The target was fluoroacetyl-CoA thioesterase from Streptantibioticus cattleyicolor: MKDGMRVGERFTHDFVVPPHKTVRHLYPESPEFAEFPEVFATGFMVGLMEWACVRAMAPYLEPGEGSLGTAICVTHTAATPPGLTVTVTAELRSVEGRRLSWRVSAHDGVDEIGSGTHERAVIHLEKFNAKVRQKTPAG

The starting binder was a 117-residue nanobody: QWQLVESGGGLVQAGGSLRLSCTASGFTISNNYVGWYRQTAGNEREWVAFIYLDDQTIYADSVKGRFTISRDNAKNTVYLQMNSLKPEDTAVYYCAARNDAENKDSWGQGTPVTVSS

Residues are numbered sequentially along each chain, not by an antibody scheme. The target site centered on helical Arg55, Ala58, Pro59 and Tyr60 and the following stretch from Leu61 to Glu65, joined by Lys2 to Gly4, Glu9, Phe11 and Leu125. All structures here were modeled, so every binding effect is a prediction, not a measurement.

Each trial changed the parent sequence, meaning the best design so far. The starting nanobody could not be placed reliably on the target.

## Trial 1: Arg98 to Leu

With Arg98 changed to Leu in CDR3, the binder was predicted to perform as poorly as the parent sequence. Neither the charged nor the hydrophobic version docked convincingly, leaving no contacts to compare.

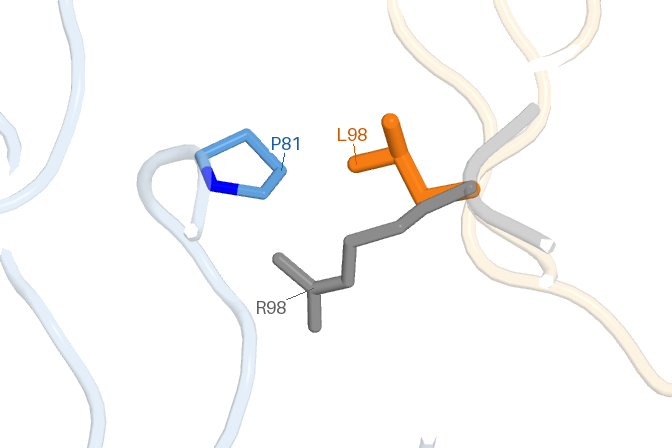
Arg98 to Leu near target Pro81, with the old binder overlaid on the new pose, the old side chain gray, the new orange and the target blue. In every panel, a dashed line is a polar contact in that particular model; the description keeps to bonds found in a majority of the models.

## Trial 2: Tyr52 to Trp

The short version for Tyr52 to Trp: predicted binding stayed just as poor. A larger ring in CDR2 left the nanobody's placement unresolved, and Tyr52 remained.

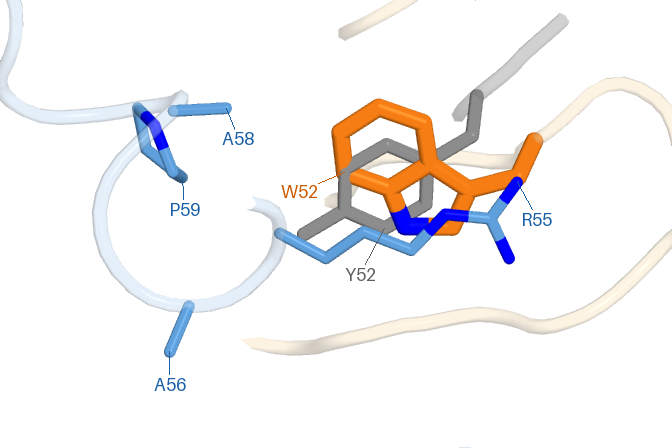
Tyr52 to Trp, with target Arg55, Ala56, Ala58 and Pro59.

## Trial 3: Phe50 to Gln

Taken on its own, Phe50 to Gln appeared neutral for predicted binding. Swapping this CDR2 ring for a polar amide still gave no trustworthy complex, so the change was set aside.

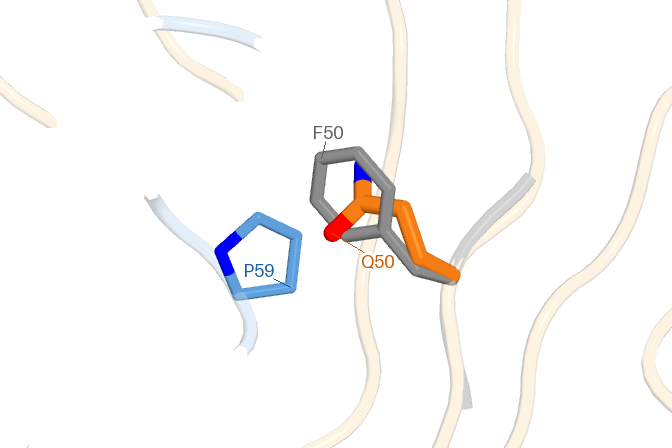
Phe50 to Gln near target Pro59, with the old binder overlaid on the new pose.

## Trial 4: Asp100 to Asn

The Asp100 to Asn variant was a keeper, predicted to bind better. The nanobody now had a credible placement, although Asn100, in CDR3, made no consistent target contact. Removing a negative charge may have helped near the target's acidic Glu62 and Glu65, but the contacts did not establish that.

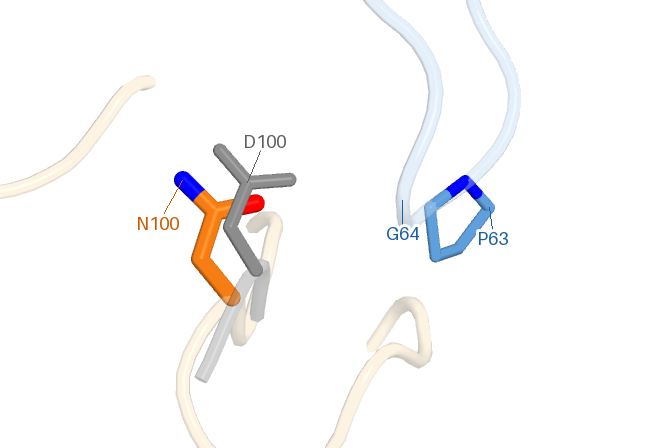
Asp100 to Asn, with target Pro63 and Gly64.

## Trial 5: Lys104 to Trp

Following Lys104 to Trp, the binder was expected to hold about as tightly as the parent sequence. Either CDR3 side chain only grazed target Pro63. New packing elsewhere, including binder Tyr52 against target Ala58, brought no clear benefit, and Lys104 stayed.

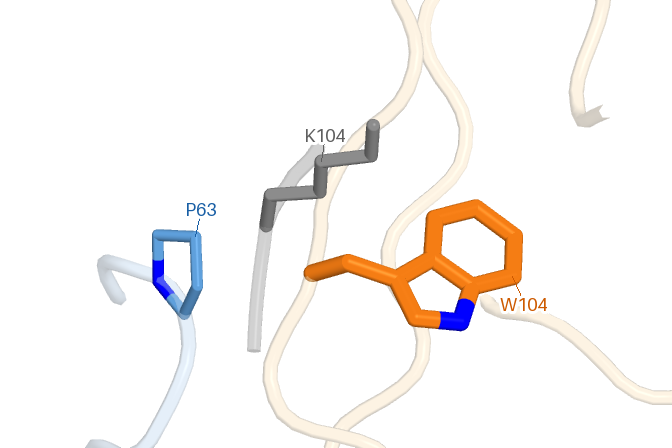
Lys104 to Trp, with target Pro63.

## Trial 6: Gln56 to Tyr

With Gln56 changed to Tyr, the binder was predicted to fall far short of the parent sequence. From CDR2, Gln56 had hydrogen-bonded to target His13 and the backbone of Asp14. With Tyr, the nanobody no longer docked reliably, suggesting that it depended on those bonds at this stage. Gln56 was retained.

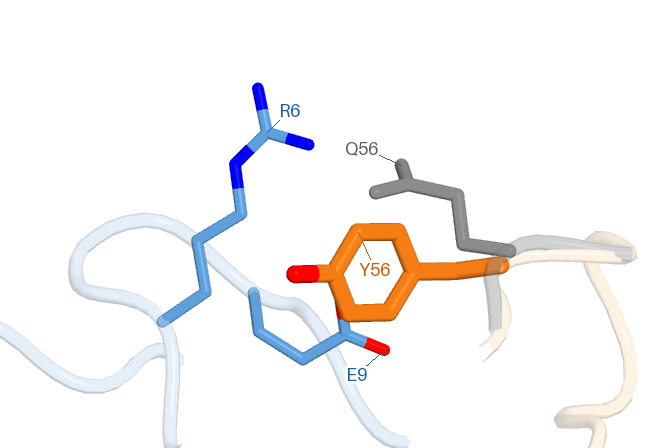
Gln56 to Tyr near target Arg6 and Glu9, with the old binder overlaid on the new pose.

## Trial 7: Tyr52 to Phe

The short version for Tyr52 to Phe: far better predicted binding, and a new parent sequence. Tyr had rested against target Arg55 and hydrogen-bonded to its backbone. Phe gave up that bond and packed against both Arg55 and Ala58, while binder Tyr33 also reached Ala58. Alanine's methyl group and arginine's hydrocarbon stem plausibly suited a ring without a hydroxyl, which is costly to strip of water.

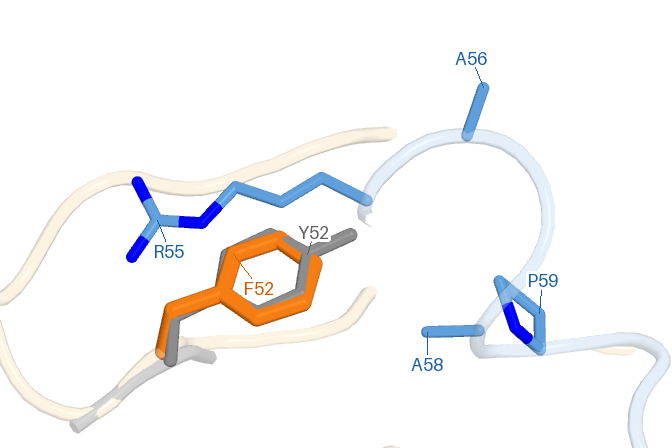
Tyr52 to Phe, with target Arg55, Ala56, Ala58 and Pro59.

## Trial 8: Ile58 to Leu

By itself, Ile58 to Leu made little difference to computed binding and was not kept. Both isomers packed from CDR2 against target Phe11 and Pro59, suggesting that this hydrophobic patch accepted either shape. Contacts lost elsewhere, including binder Trp47 against target Phe11, carried no evident cost.

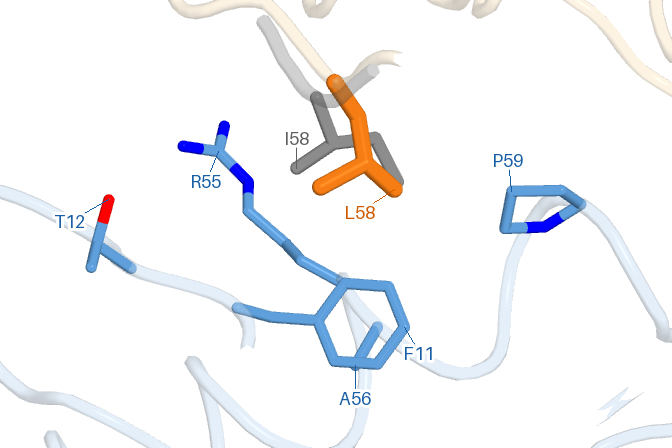
Ile58 to Leu, with target residues including Phe11 and Pro59.

## Trial 9: Asp105 to Gly

The Asp105 to Gly variant was carried forward, with better predicted binding. In CDR3, Asp had formed a salt bridge with target Lys2 and packed against Pro63, but also sat near negatively charged Glu62. Gly merely brushed Pro63.

Relief of repulsion, or added backbone freedom, may have outweighed the lost bridge. The interface also shifted: binder Phe50 met target Ala58, and binder Gln56 traded its hydrogen bonds for packing against target Arg55.

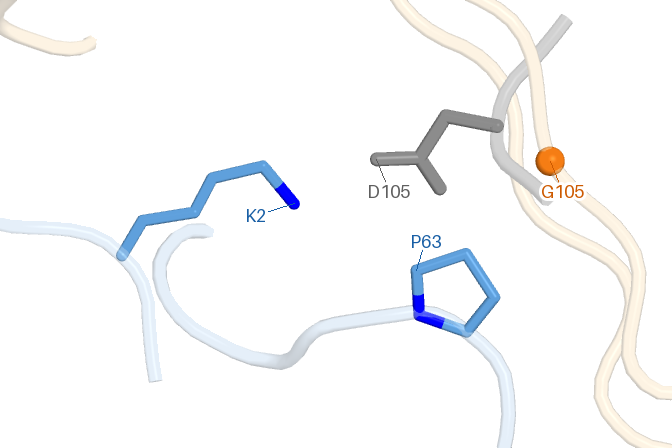
Asp105 to Gly, with target Lys2 and Pro63.

## Trial 10: Phe52 to Tyr

After Phe52 to Tyr, the binder was expected to bind less tightly, so Phe stayed. Tyr kept the packing against target Arg55 and Ala58 and regained the bond to Arg55's backbone. However, binder Ile58 lost its packing with target Pro59, as did binder Arg98 with Pro63. Accommodating the hydroxyl may have disturbed the wider fit.

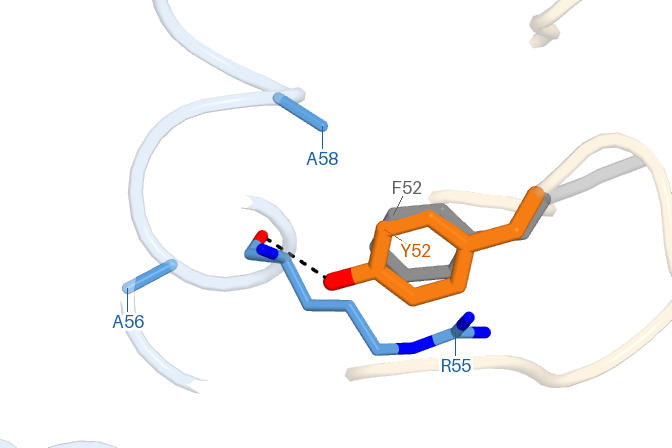
Phe52 to Tyr, with target Arg55, Ala56 and Ala58.

## Trial 11: Arg98 to Tyr

With Arg98 changed to Tyr, the modeled binder greatly underperformed the parent sequence and was dropped. Despite lying near the target's positive Lys2, Arg had hydrogen-bonded to the backbones of Ala58 and Leu61 and packed against Leu61 and Pro63. Tyr kept only the Ala58 bond, probably because a rigid ring with one hydroxyl cannot match arginine's flexible reach and multiple donors.

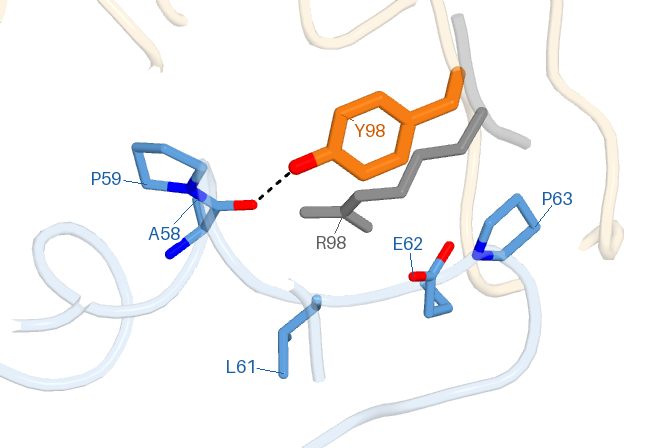
Arg98 to Tyr, with target residues including Ala58, Leu61 and Pro63.

## Trial 12: Phe52 to Trp

The short version for Phe52 to Trp: far worse predicted binding, so Phe remained. Trp lay against target Arg55 and bonded to its backbone, but lost Phe's contact with Ala58. Binder Gln56 and Ile58 lost packing too, suggesting that the bulkier ring fitted this helix poorly.

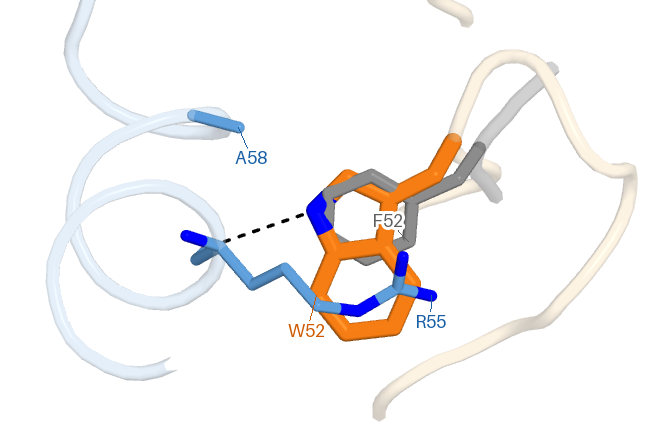
Phe52 to Trp, with target Arg55 and Ala58.

## Trial 13: Gln56 to Phe

Taken alone, Gln56 to Phe appeared binding-neutral in the model and was not adopted. Both side chains leaned on target Arg55. Unlike in the earlier Tyr trial, Gln56 had no hydrogen bonds to the target left to lose, which may explain the tolerance, though both the ring and the parent sequence differed.

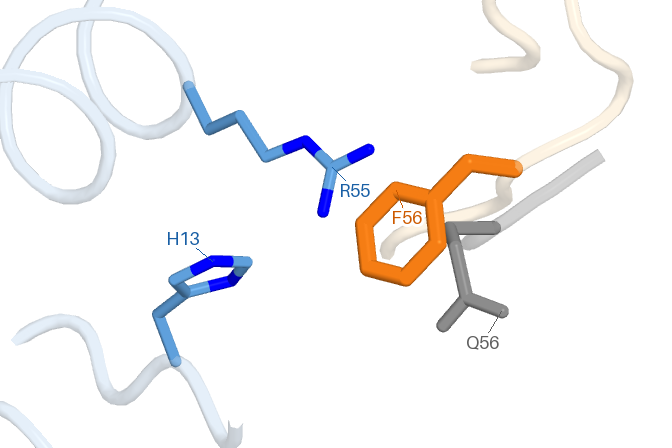
Gln56 to Phe, with target His13 and Arg55.

## Trial 14: Phe52 to Ser

The Phe52 to Ser variant was one to drop, predicted to bind far worse. Without the ring against target Arg55 and Ala58, the nanobody had no dependable placement. Serine was presumably too small and polar to cover that surface.

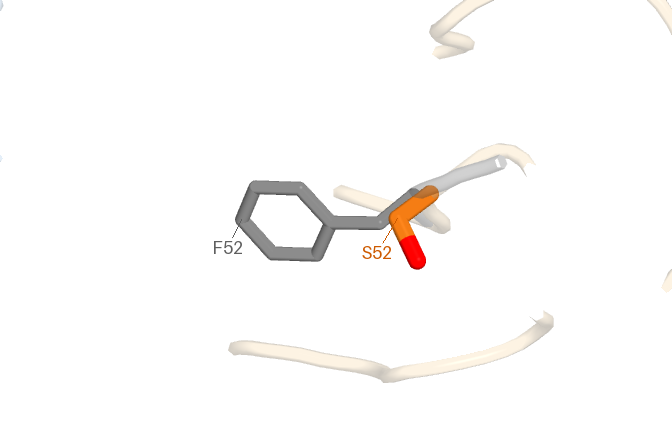
Phe52 to Ser, with the old binder overlaid on the new pose and no target residue close enough to draw.

## Trial 15: Arg98 to Asp

Following Arg98 to Asp, the binder was expected to bind far less tightly, and Arg stayed. Asp lost the backbone bonds to target Ala58 and Leu61 and only skimmed Lys2, Leu61 and Pro63. Although its charge complemented Lys2, it probably lacked the length and hydrogen-bond donors to replace arginine.

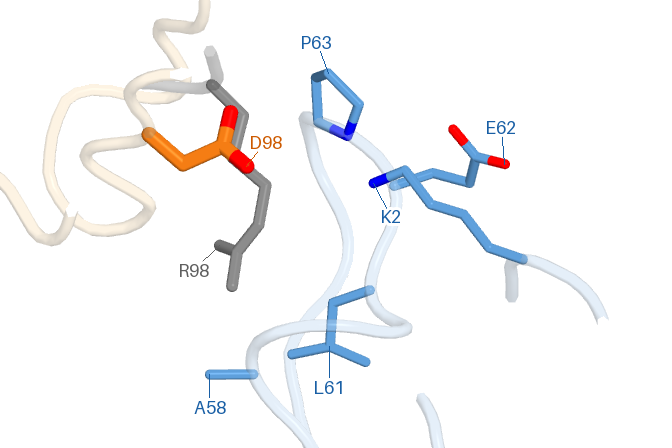
Arg98 to Asp, with target residues including Lys2, Ala58, Leu61 and Pro63.

## Trial 16: Asn100 to Tyr

With Asn100 changed to Tyr, the binder was predicted to trail the parent sequence by a wide margin and was discarded. By now, Asn100 hydrogen-bonded to the backbones of target Gly64 and Glu65 and packed against Leu125. Tyr bonded to Ala58's backbone instead, and framework packing against target Lys2 and Asp3 disappeared. The compact amide apparently suited this stretch better.

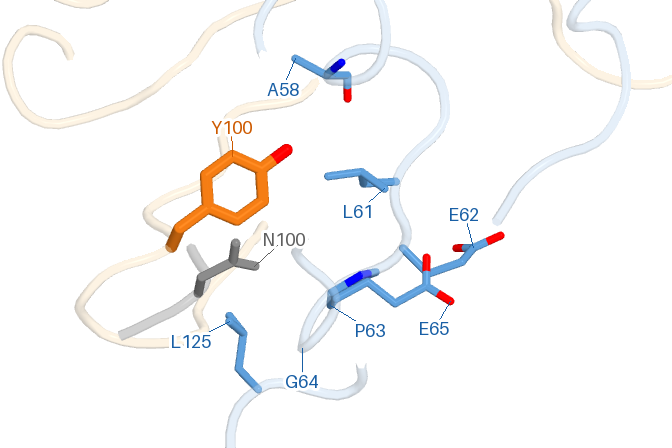
Asn100 to Tyr, with target residues including Ala58, Gly64, Glu65 and Leu125.

## What the predictions favored

The best design combined Asp100 to Asn, Tyr52 to Phe and Asp105 to Gly, and was predicted to bind far better than the start: QWQLVESGGGLVQAGGSLRLSCTASGFTISNNYVGWYRQTAGNEREWVAFIFLDDQTIYADSVKGRFTISRDNAKNTVYLQMNSLKPEDTAVYYCAARNNAENKGSWGQGTPVTVSS

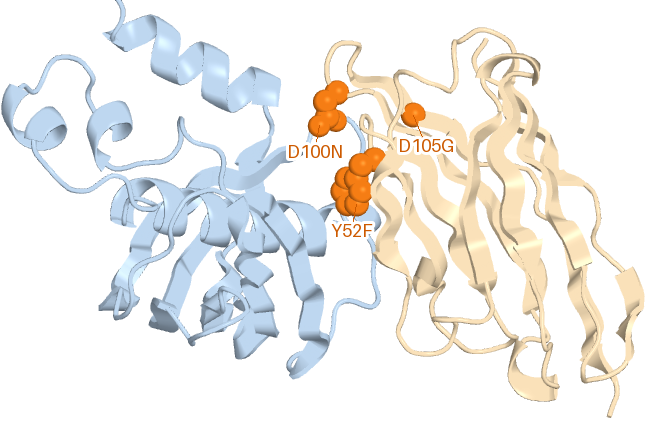
The final complex, with the target pale blue, the binder pale orange and the changed side chains as orange spheres.

Against the target helix, the predictions favored nonpolar packing from CDR2. Binder Phe52 covered target Arg55 and Ala58, outperforming Tyr, Trp and Ser, while either Ile or Leu at binder position 58 suited target Phe11 and Pro59. Binder Phe50 added packing, and binder Asp54 formed a salt bridge with target Arg55. Framework residues Tyr37, Glu44, Trp47 and Trp107 covered the target's N-terminus, Pro59 and Tyr60, though none was varied.

Along the target backbone from Ala58 to Glu65, the predictions favored hydrogen bonding from CDR3: a long, donor-rich Arg at binder position 98 and a small, neutral Asn at 100. They argued against Asp at 98, 100 or 105, against Tyr at 98 or 100, and against trading the plain ring at 52 for an extra hydrogen bond.